# Designing a minibinder against a Bdellovibrio MntA antitoxin

The target is an MntA family adenylyltransferase antitoxin from a Bdellovibrio type VII toxin-antitoxin system.

Target sequence: MNIANLEAVLQSFLRNTPEVTVLGYFGSYAKGTAKTTSDIDICIAEERPLSTEKKIQYINELTLLLKKEIDLVDLHAVNGVILKEALHTSKWVRKEPTSYAQILKRMLFDQADFQPYYQRMLKAKRDRFLKS

Starting binder: DDAFERYAFRRIFRMMNRFDDVVAQGGSPAELRAYLREVKDEARDLLDMLRRAGDEHPDDYLLELLEFFEEELEELIDILEEEEDEEDDDDDD

The two are predicted to dock like this:
Amino acid sequence: MNIANLEAVLQSFLRNTPEVTVLGYFGSYAKGTAKTTSDIDICIAEERPLSTEKKIQYINELTLLLKKEIDLVDLHAVNGVILKEALHTSKWVRKEPTSYAQILKRMLFDQADFQPYYQRMLKAKRDRFLKS
Amino acid sequence: DDAFERYAFRRIFRMMNRFDDVVAQGGSPAELRAYLREVKDEARDLLDMLRRAGDEHPDDYLLELLEFFEEELEELIDILEEEEDEEDDDDDD
Repeated sequence: MNIANLEAVLQSFLRNTPEVTVLGYFGSYAKGTAKTTSDIDICIAEERPLSTEKKIQYINELTLLLKKEIDLVDLHAVNGVILKEALHTSKWVRKEPTSYAQILKRMLFDQADFQPYYQRMLKAKRDRFLKS
Repeated sequence: DDAFERYAFRRIFRMMNRFDDVVAQGGSPAELRAYLREVKDEARDLLDMLRRAGDEHPDDYLLELLEFFEEELEELIDILEEEEDEEDDDDDD
């Protein structure tokens, strides 16, 4: 499966699912290293976290359309490294600004333990300066 | 400097939380864009401050994270700007 075909199928999926505000793919397909046996890593968001039933429904629909195993990641249900990786490496098919901004905010402050990490870095810089 | 930088990070957090409130109140694309631009400007000021602190950084993680954050805000601002232009221009037959 090539990238243009993947994006076209995802666009078709989106036409029938207006409640999906963010949709993208990451992993080997986004990197261009996918093999015929590779799963397709897809990240998705609605206004609220998906119910188990809705997630299964989307996996089944996408599997039928793509003829591949689907790893579906709900961006509202993950955090830490998975959330960071999904946002940093995804190719986006839909990216509604208000929904994406909420997810982006969560990634930023989730990843950093933002204040303590920043303070440790500034201290290290000051210590190196004073020693020289 | 340290106090200012700590204040700037907390300010970014508070501004993003207020953005959620503007969305909930039905803010126009222009209002949303203006808020995101303010957040982006704070992020840029913080990046500039961190860059002035030294040429080599033992851990570039924070810089890369803030650069990504600023870039994504700029893209969202562009999307909202496009939506505003469509509302003004797409009202013809």

All structures and binding outcomes here come from computer prediction, not from measurement.

## Contacts from binder helices 1 and 3

Trial 1, Phe13Arg/Glu75Asp, is a predicted gain for binding over the starting design. On binder helix 1, Arg13 keeps phenylalanine's packing against the target's Phe109 and adds a salt bridge to its Asp113. On helix 3, the shorter Asp75 retains the salt bridge to target Lys95 but gives up packing there. The new charge pair may explain the gain, though neither substitution is tested alone. Both are carried forward.

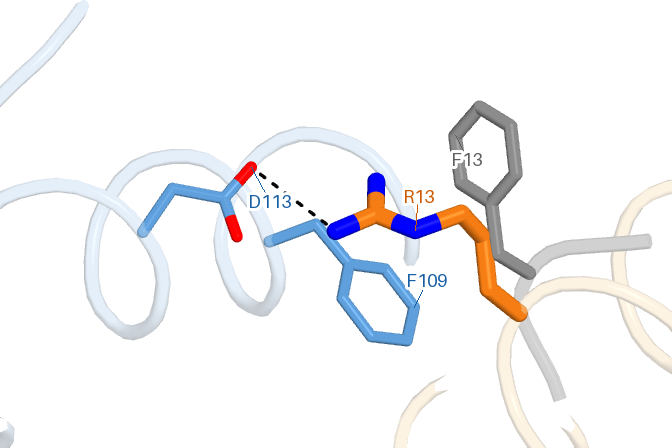
Phe13Arg beside target Phe109 and Asp113, with the old side chain gray, the new one orange and target residues blue. Throughout, dashed lines are the polar contacts of just the one model drawn; the description keeps to bonds found in a majority of the models.

In trial 2, predicted binding under Leu76Phe/Glu83Asp is severely impaired, and no reliable complex emerges. Leu76 on helix 3 normally rests against the target's Lys95, Pro97, Tyr100 and Ala101, while Glu83 only grazes its Pro97. An aromatic ring may be too bulky for the leucine's place.

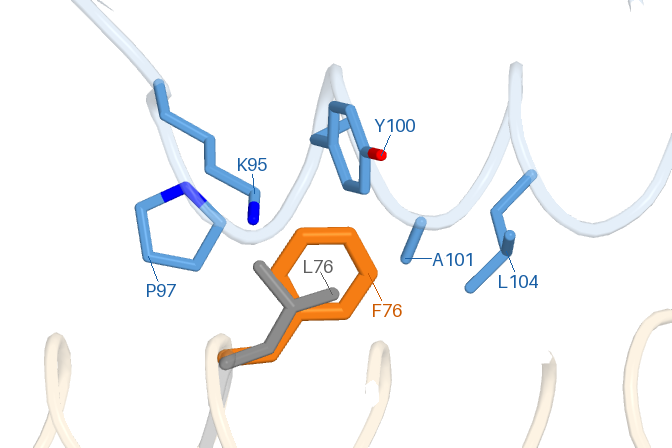
Leu76Phe laid onto the earlier design's pose, with target Lys95, Pro97, Tyr100, Ala101 and Leu104.

Trial 3, Asp1Glu/Leu50Asp, strongly disfavors modelled binding and also leaves the pose uncertain. The binder's terminal Asp1 only brushes target Arg126, and Leu50 on helix 2 has no lasting target contact, so the contacts do not explain the loss.

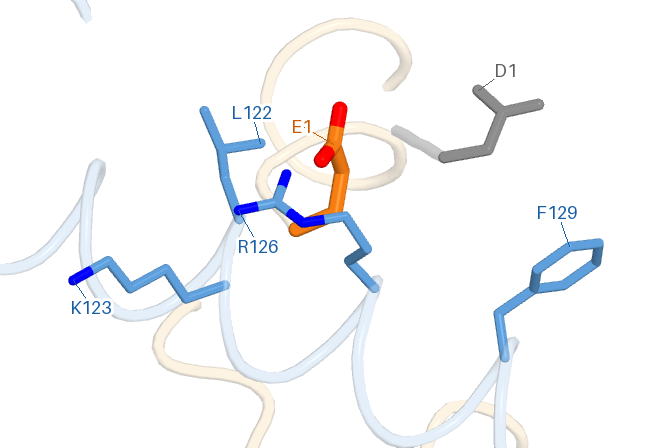
Asp1Glu laid onto the earlier design's pose, near target Leu122, Lys123, Arg126 and Phe129.

## Helix 3 along the target's Leu104 and Lys95

With Tyr61Asn/Phe68His in trial 4, predicted binding deteriorates sharply against the best design so far. Tyr61 packs on the target's Lys84 and Gln111 and hydrogen-bonds to the latter, whereas Asn61 makes no stable contact. His68 keeps phenylalanine's contacts with target Leu87 and His88 and hydrogen-bonds to His88, but loses Leu104 and Met107. The binder shifts, and the new polar bond apparently cannot repay the lost packing.

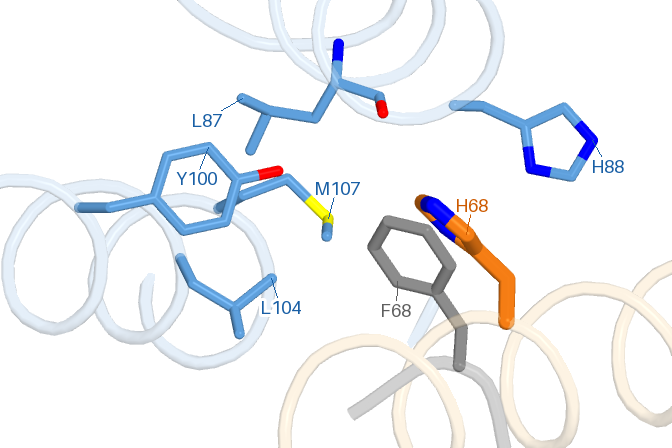
Phe68His with target Leu87, His88, Tyr100, Leu104 and Met107.

Trial 5, Asp1Lys/Leu32Thr/Ile79Tyr, is a large predicted loss. Lys1 makes no lasting contact, and position 32 on helix 2 still just grazes target Thr98. Ile79 packs on the target's Lys95 and Pro97, but Tyr79 keeps only Pro97. As the pose shifts, binder Asp75 loses its salt bridge and Leu65 leaves target Met107 and Leu108, despite new packing elsewhere. Tyrosine may fit poorly at this end of helix 3.

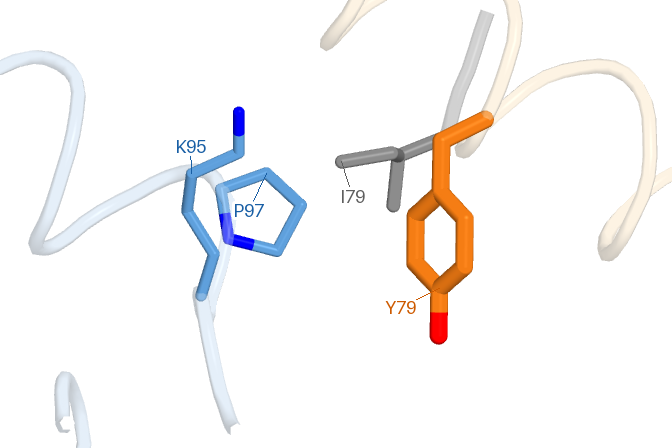
Ile79Tyr beside target Lys95 and Pro97.

Modelled binding under Asp20Asn/Glu72Ala, trial 6, is greatly impaired. On helix 1, Asn20 exchanges a salt bridge with target Lys105 for a hydrogen bond and packing. On helix 3, Glu72 forms a salt bridge to the target's Lys95, hydrogen-bonds to Tyr100 and packs on Tyr100 and Leu104; alanine retains only Leu104. The pose moves, and removing either charge could be responsible.

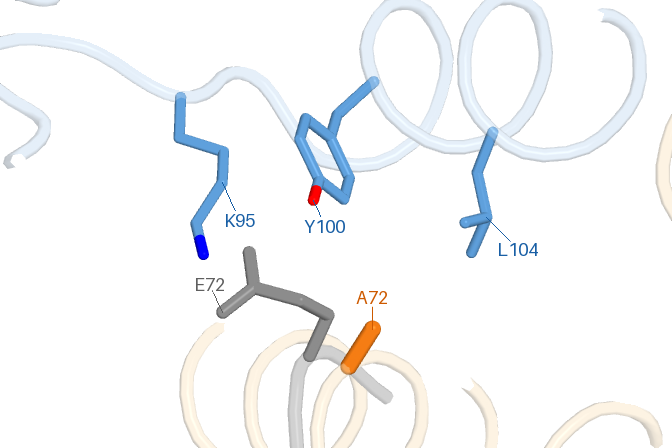
Glu72Ala with target Lys95, Tyr100 and Leu104.

Trial 7, Leu50Ile/Glu72Leu, weighs heavily against predicted binding, yielding no dependable pose. Leucine at 72 offers hydrophobic bulk but cannot reproduce glutamate's bonds to target Lys95 and Tyr100, suggesting that the carboxylate matters. However, binder position 50 has now changed in two such losses, so an effect on the fold is also possible.

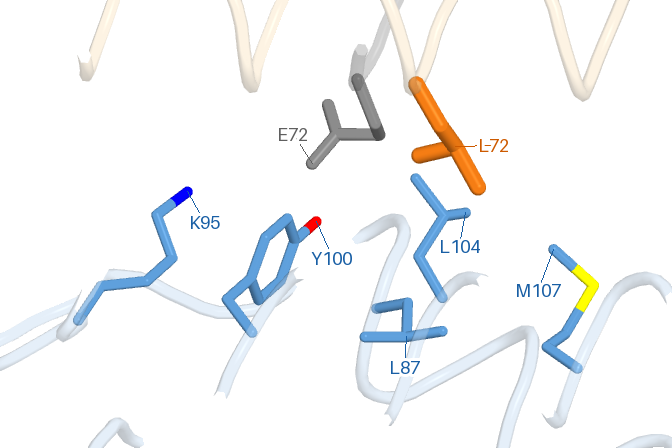
Glu72Leu with target Leu87, Lys95, Tyr100, Leu104 and Met107.

## The loops and the helical faces

With Glu5Gln/Gly54Asp in trial 8, predicted binding holds about steady. Neither binder position 5 on helix 1 nor loop position 54 holds a contact with the target before or after, which probably explains the tolerance. The pair is not carried forward.

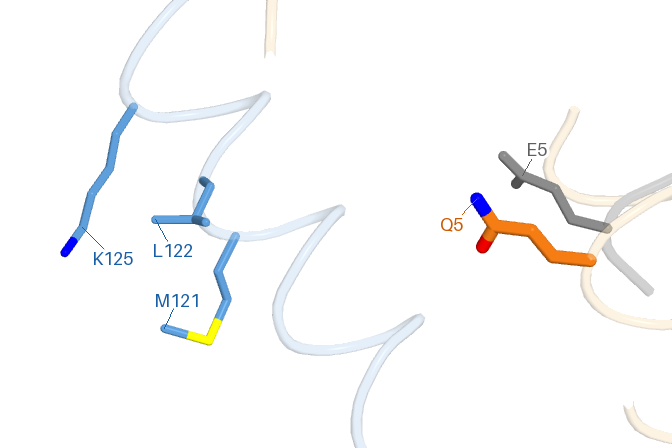
Glu5Gln near target Met121, Leu122 and Lys125.

Trial 9, Phe68Leu/Leu76Trp, is a major loss for computed binding, with no trustworthy complex. Leucine at 68 may cover less of the target's Leu87, His88, Leu104 and Met107 than phenylalanine does. Tryptophan at 76 again puts a large ring where leucine meets target Pro97, Tyr100 and Ala101. Both positions stay hydrophobic, so shape seems to matter too.

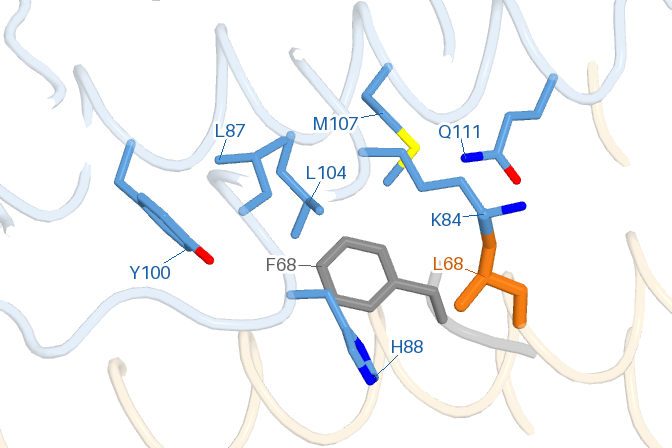
Phe68Leu with target Lys84, Leu87, His88, Tyr100, Leu104, Met107 and Gln111.

In trial 10, predicted binding under Glu72Ser/Asp75Tyr is badly impaired, and the binder cannot be placed with confidence. These substitutions remove both acids that pair with the target's Lys95. Serine is polar, but it is neutral and probably too short to replace glutamate's bond to target Tyr100.

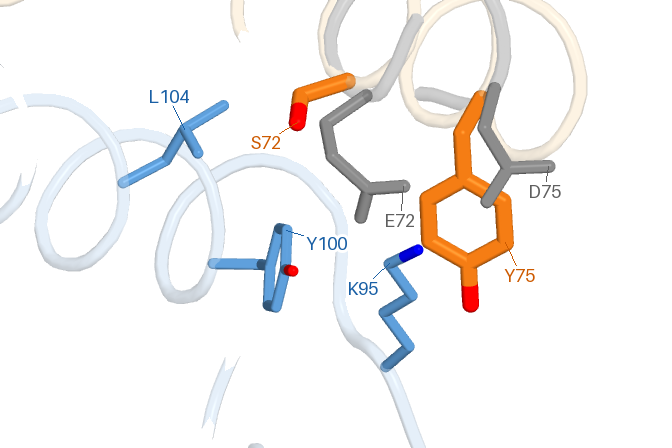
Glu72Ser/Asp75Tyr laid onto the earlier design's pose, with target Lys95, Tyr100 and Leu104.

Trial 11, Met16Asp/Asp59Met, strongly disfavors predicted binding. Met16 on helix 1 packs on the target's Ala101 and Lys105; Asp16 instead forms a salt bridge with Lys105 and touches Phe109. Loop position 59 stays out of contact. The binder shifts, its Asn17 and Tyr61 losing hydrogen bonds to target Lys105 and Gln111, respectively. A charge may be costly on this packing face even when it finds a partner.

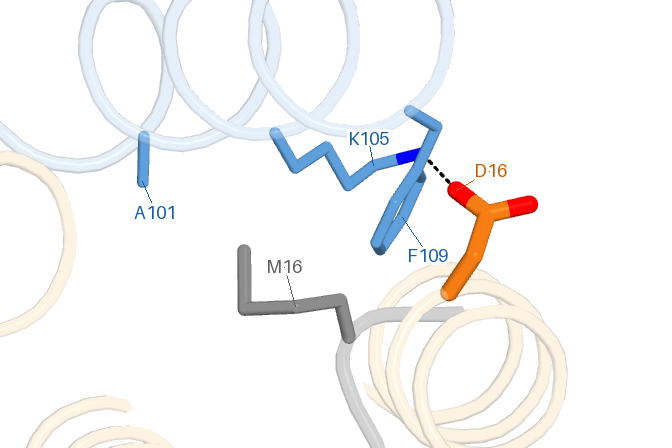
Met16Asp with target Ala101, Lys105 and Phe109.

With Phe19Met/Phe68His/Leu80Phe in trial 12, modelled binding deteriorates steeply and the pose is unresolved. Three packing residues change together: Phe19 on target Thr98 and Ala101, Phe68 on the patch around target Leu104, and Leu80 on target Pro97. The cause cannot be isolated, although every replacement of Phe68 has accompanied a large loss.

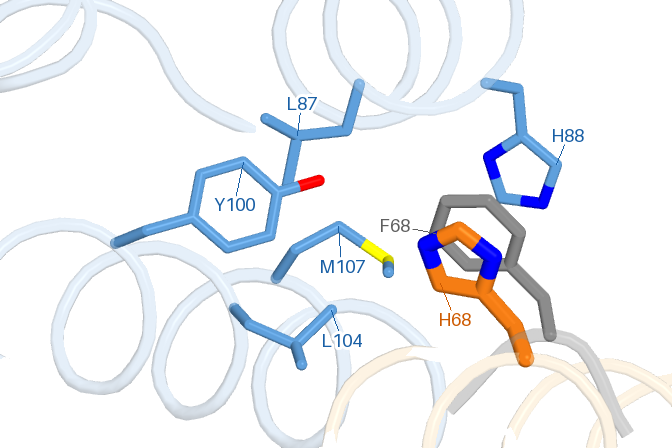
Phe68His laid onto the earlier design's pose, with target Leu87, His88, Tyr100, Leu104 and Met107.

## The target surface from Pro97 to Gln119

Trial 13, Val23Thr/His57Glu, is roughly a non-event for predicted binding and is not kept. Val23 on helix 1 packs on target Thr98, which the similarly sized but polar threonine only skims. Loop position 57 remains out of contact. Some neighboring helix 1 contacts change, yet valine's packing appears to contribute little.

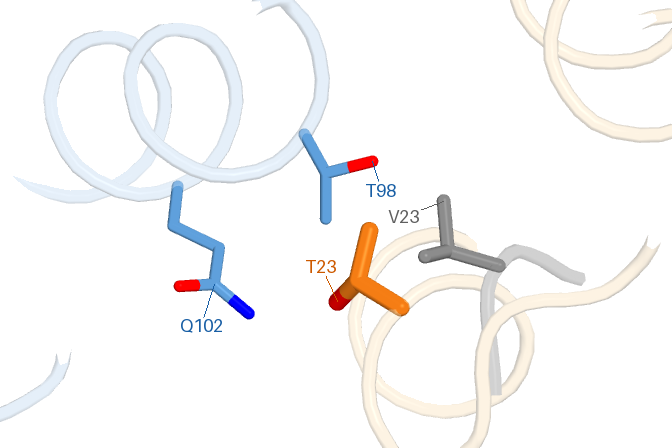
Val23Thr near target Thr98 and Gln102.

Predicted binding under Val23Leu/Asp59Ser/Leu76Ile, trial 14, is improved. In a shifted pose, the longer Leu23 leaves target Thr98 to pack on Ala101, Gln102 and Lys105. Ser59 hydrogen-bonds to the target's Gln119, where aspartate had no stable partner. Ile76 loses target Lys95 but keeps Pro97, Tyr100 and Ala101, consistent with a site that accepts aliphatic side chains more readily than rings. The credit cannot be divided, and all three join the best design so far.

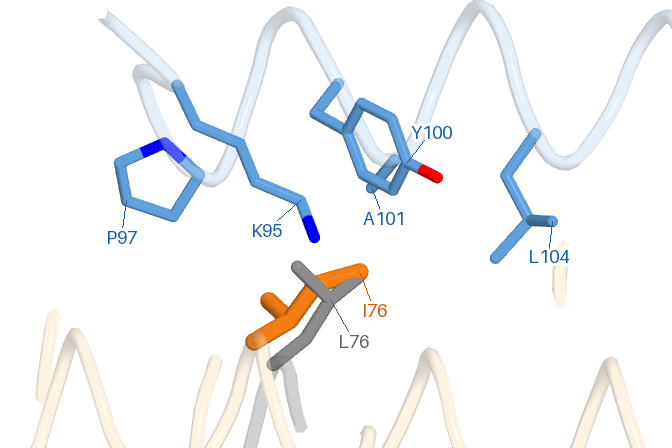
Leu76Ile with target Lys95, Pro97, Tyr100, Ala101 and Leu104.

Trial 15, Gly27Leu/Ile79Leu, greatly disfavors modelled binding. Leu79 gives up isoleucine's packing on target Pro97 and only grazes Lys95, while binder Leu23 loses target Ala101. Isoleucine's particular shape may matter, as the tyrosine variant also suggests. Alternatively, replacing the flexible Gly27 may strain its loop, though neither residue there contacts the target.

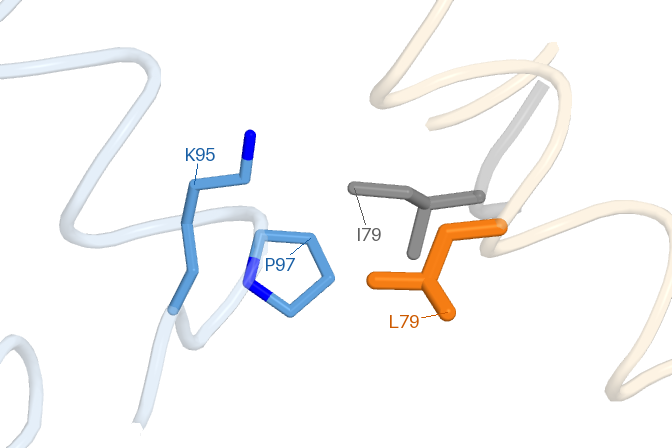
Ile79Leu beside target Lys95 and Pro97.

With Phe9Tyr/Tyr61Phe/Leu65Ser in trial 16, predicted binding falls far below the best design so far. The pose shifts, and Tyr9 on helix 1 trades phenylalanine's contact with target Pro116 for packing on Ala112 and a hydrogen bond to Asp113. Phe61, lacking a hydroxyl, loses the hydrogen bond to target Gln111, along with packing on Lys84 and Gln115. Ser65 bonds to Gln111 but gives up leucine's hydrophobic contact with target Leu108.

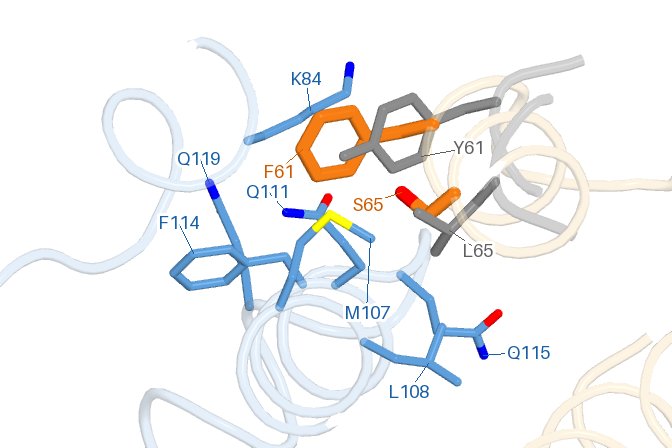
Leu65Ser/Tyr61Phe with target Lys84, Met107, Leu108, Gln111, Phe114, Gln115 and Gln119.

Trial 17, Phe9Tyr/Met15Leu, is a predicted gain, and both substitutions are kept. Tyr9 leaves target Pro116, hydrogen-bonds to the backbone of Ala112 and packs on Ala112 and Gln115. Binder position 15 makes no lasting target contact either way, while binder Glu5 gains a hydrogen bond to target Gln115. The tyrosine hydroxyl plausibly helps, though Leu15 may act indirectly. This also suggests that the loss in trial 16 stems from positions 61 or 65.

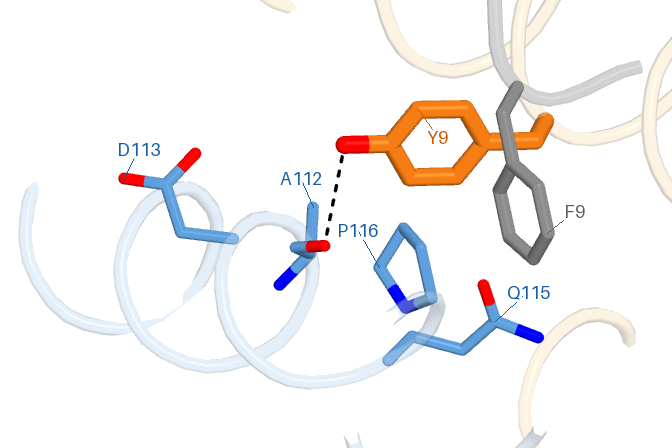
Phe9Tyr with target Ala112, Asp113, Gln115 and Pro116.

## The whole interface

The best design overall comes from trial 17 and carries Phe9Tyr/Phe13Arg/Met15Leu/Val23Leu/Asp59Ser/Glu75Asp/Leu76Ile. Its interface is modelled with confidence, and it is predicted to bind far better than the starting design.

Final binder: DDAFERYAYRRIRRLMNRFDDVLAQGGSPAELRAYLREVKDEARDLLDMLRRAGDEHPSDYLLELLEFFEEELEDIIDILEEEEDEEDDDDDD

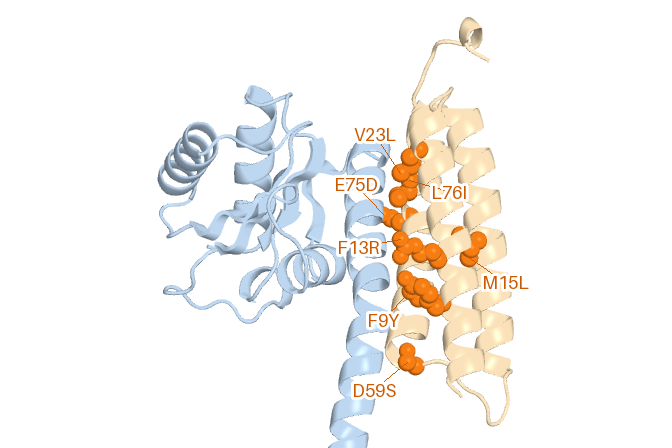
The final complex, with the target pale blue, the binder pale orange and side chains that differ from the start as orange spheres.

The predictions favor a hydrophobic center on two binder helices. On helix 1, Met16, Phe19 and Leu23 cover the target from Ala101 to Ala112. On helix 3, Leu65 and Phe69 meet target Leu108, and the aromatic Phe68 spans target Leu87, His88, Leu104 and Met107. Medium aliphatic side chains suit the end near target Pro97 and Tyr100: leucine or isoleucine at 76, and isoleucine at 79.

Around that center, the predictions favor matched polar groups. Binder Glu72 and Asp75 pair with target Lys95, Asp20 with target Lys105, and Arg13 with target Asp113. Tyrosines at 9 and 61 combine packing with hydrogen bonds to the target's Ala112 backbone and Gln111.

Because substitutions were tested in groups, the warnings are inferences. The predictions argue against rings at 76, removing the acid at 72, and replacing Phe68, Tyr61 or Ile79. They also disfavor small polar or charged residues at 16 and 65, and urge caution even at positions away from the target, such as Leu50 and Gly27.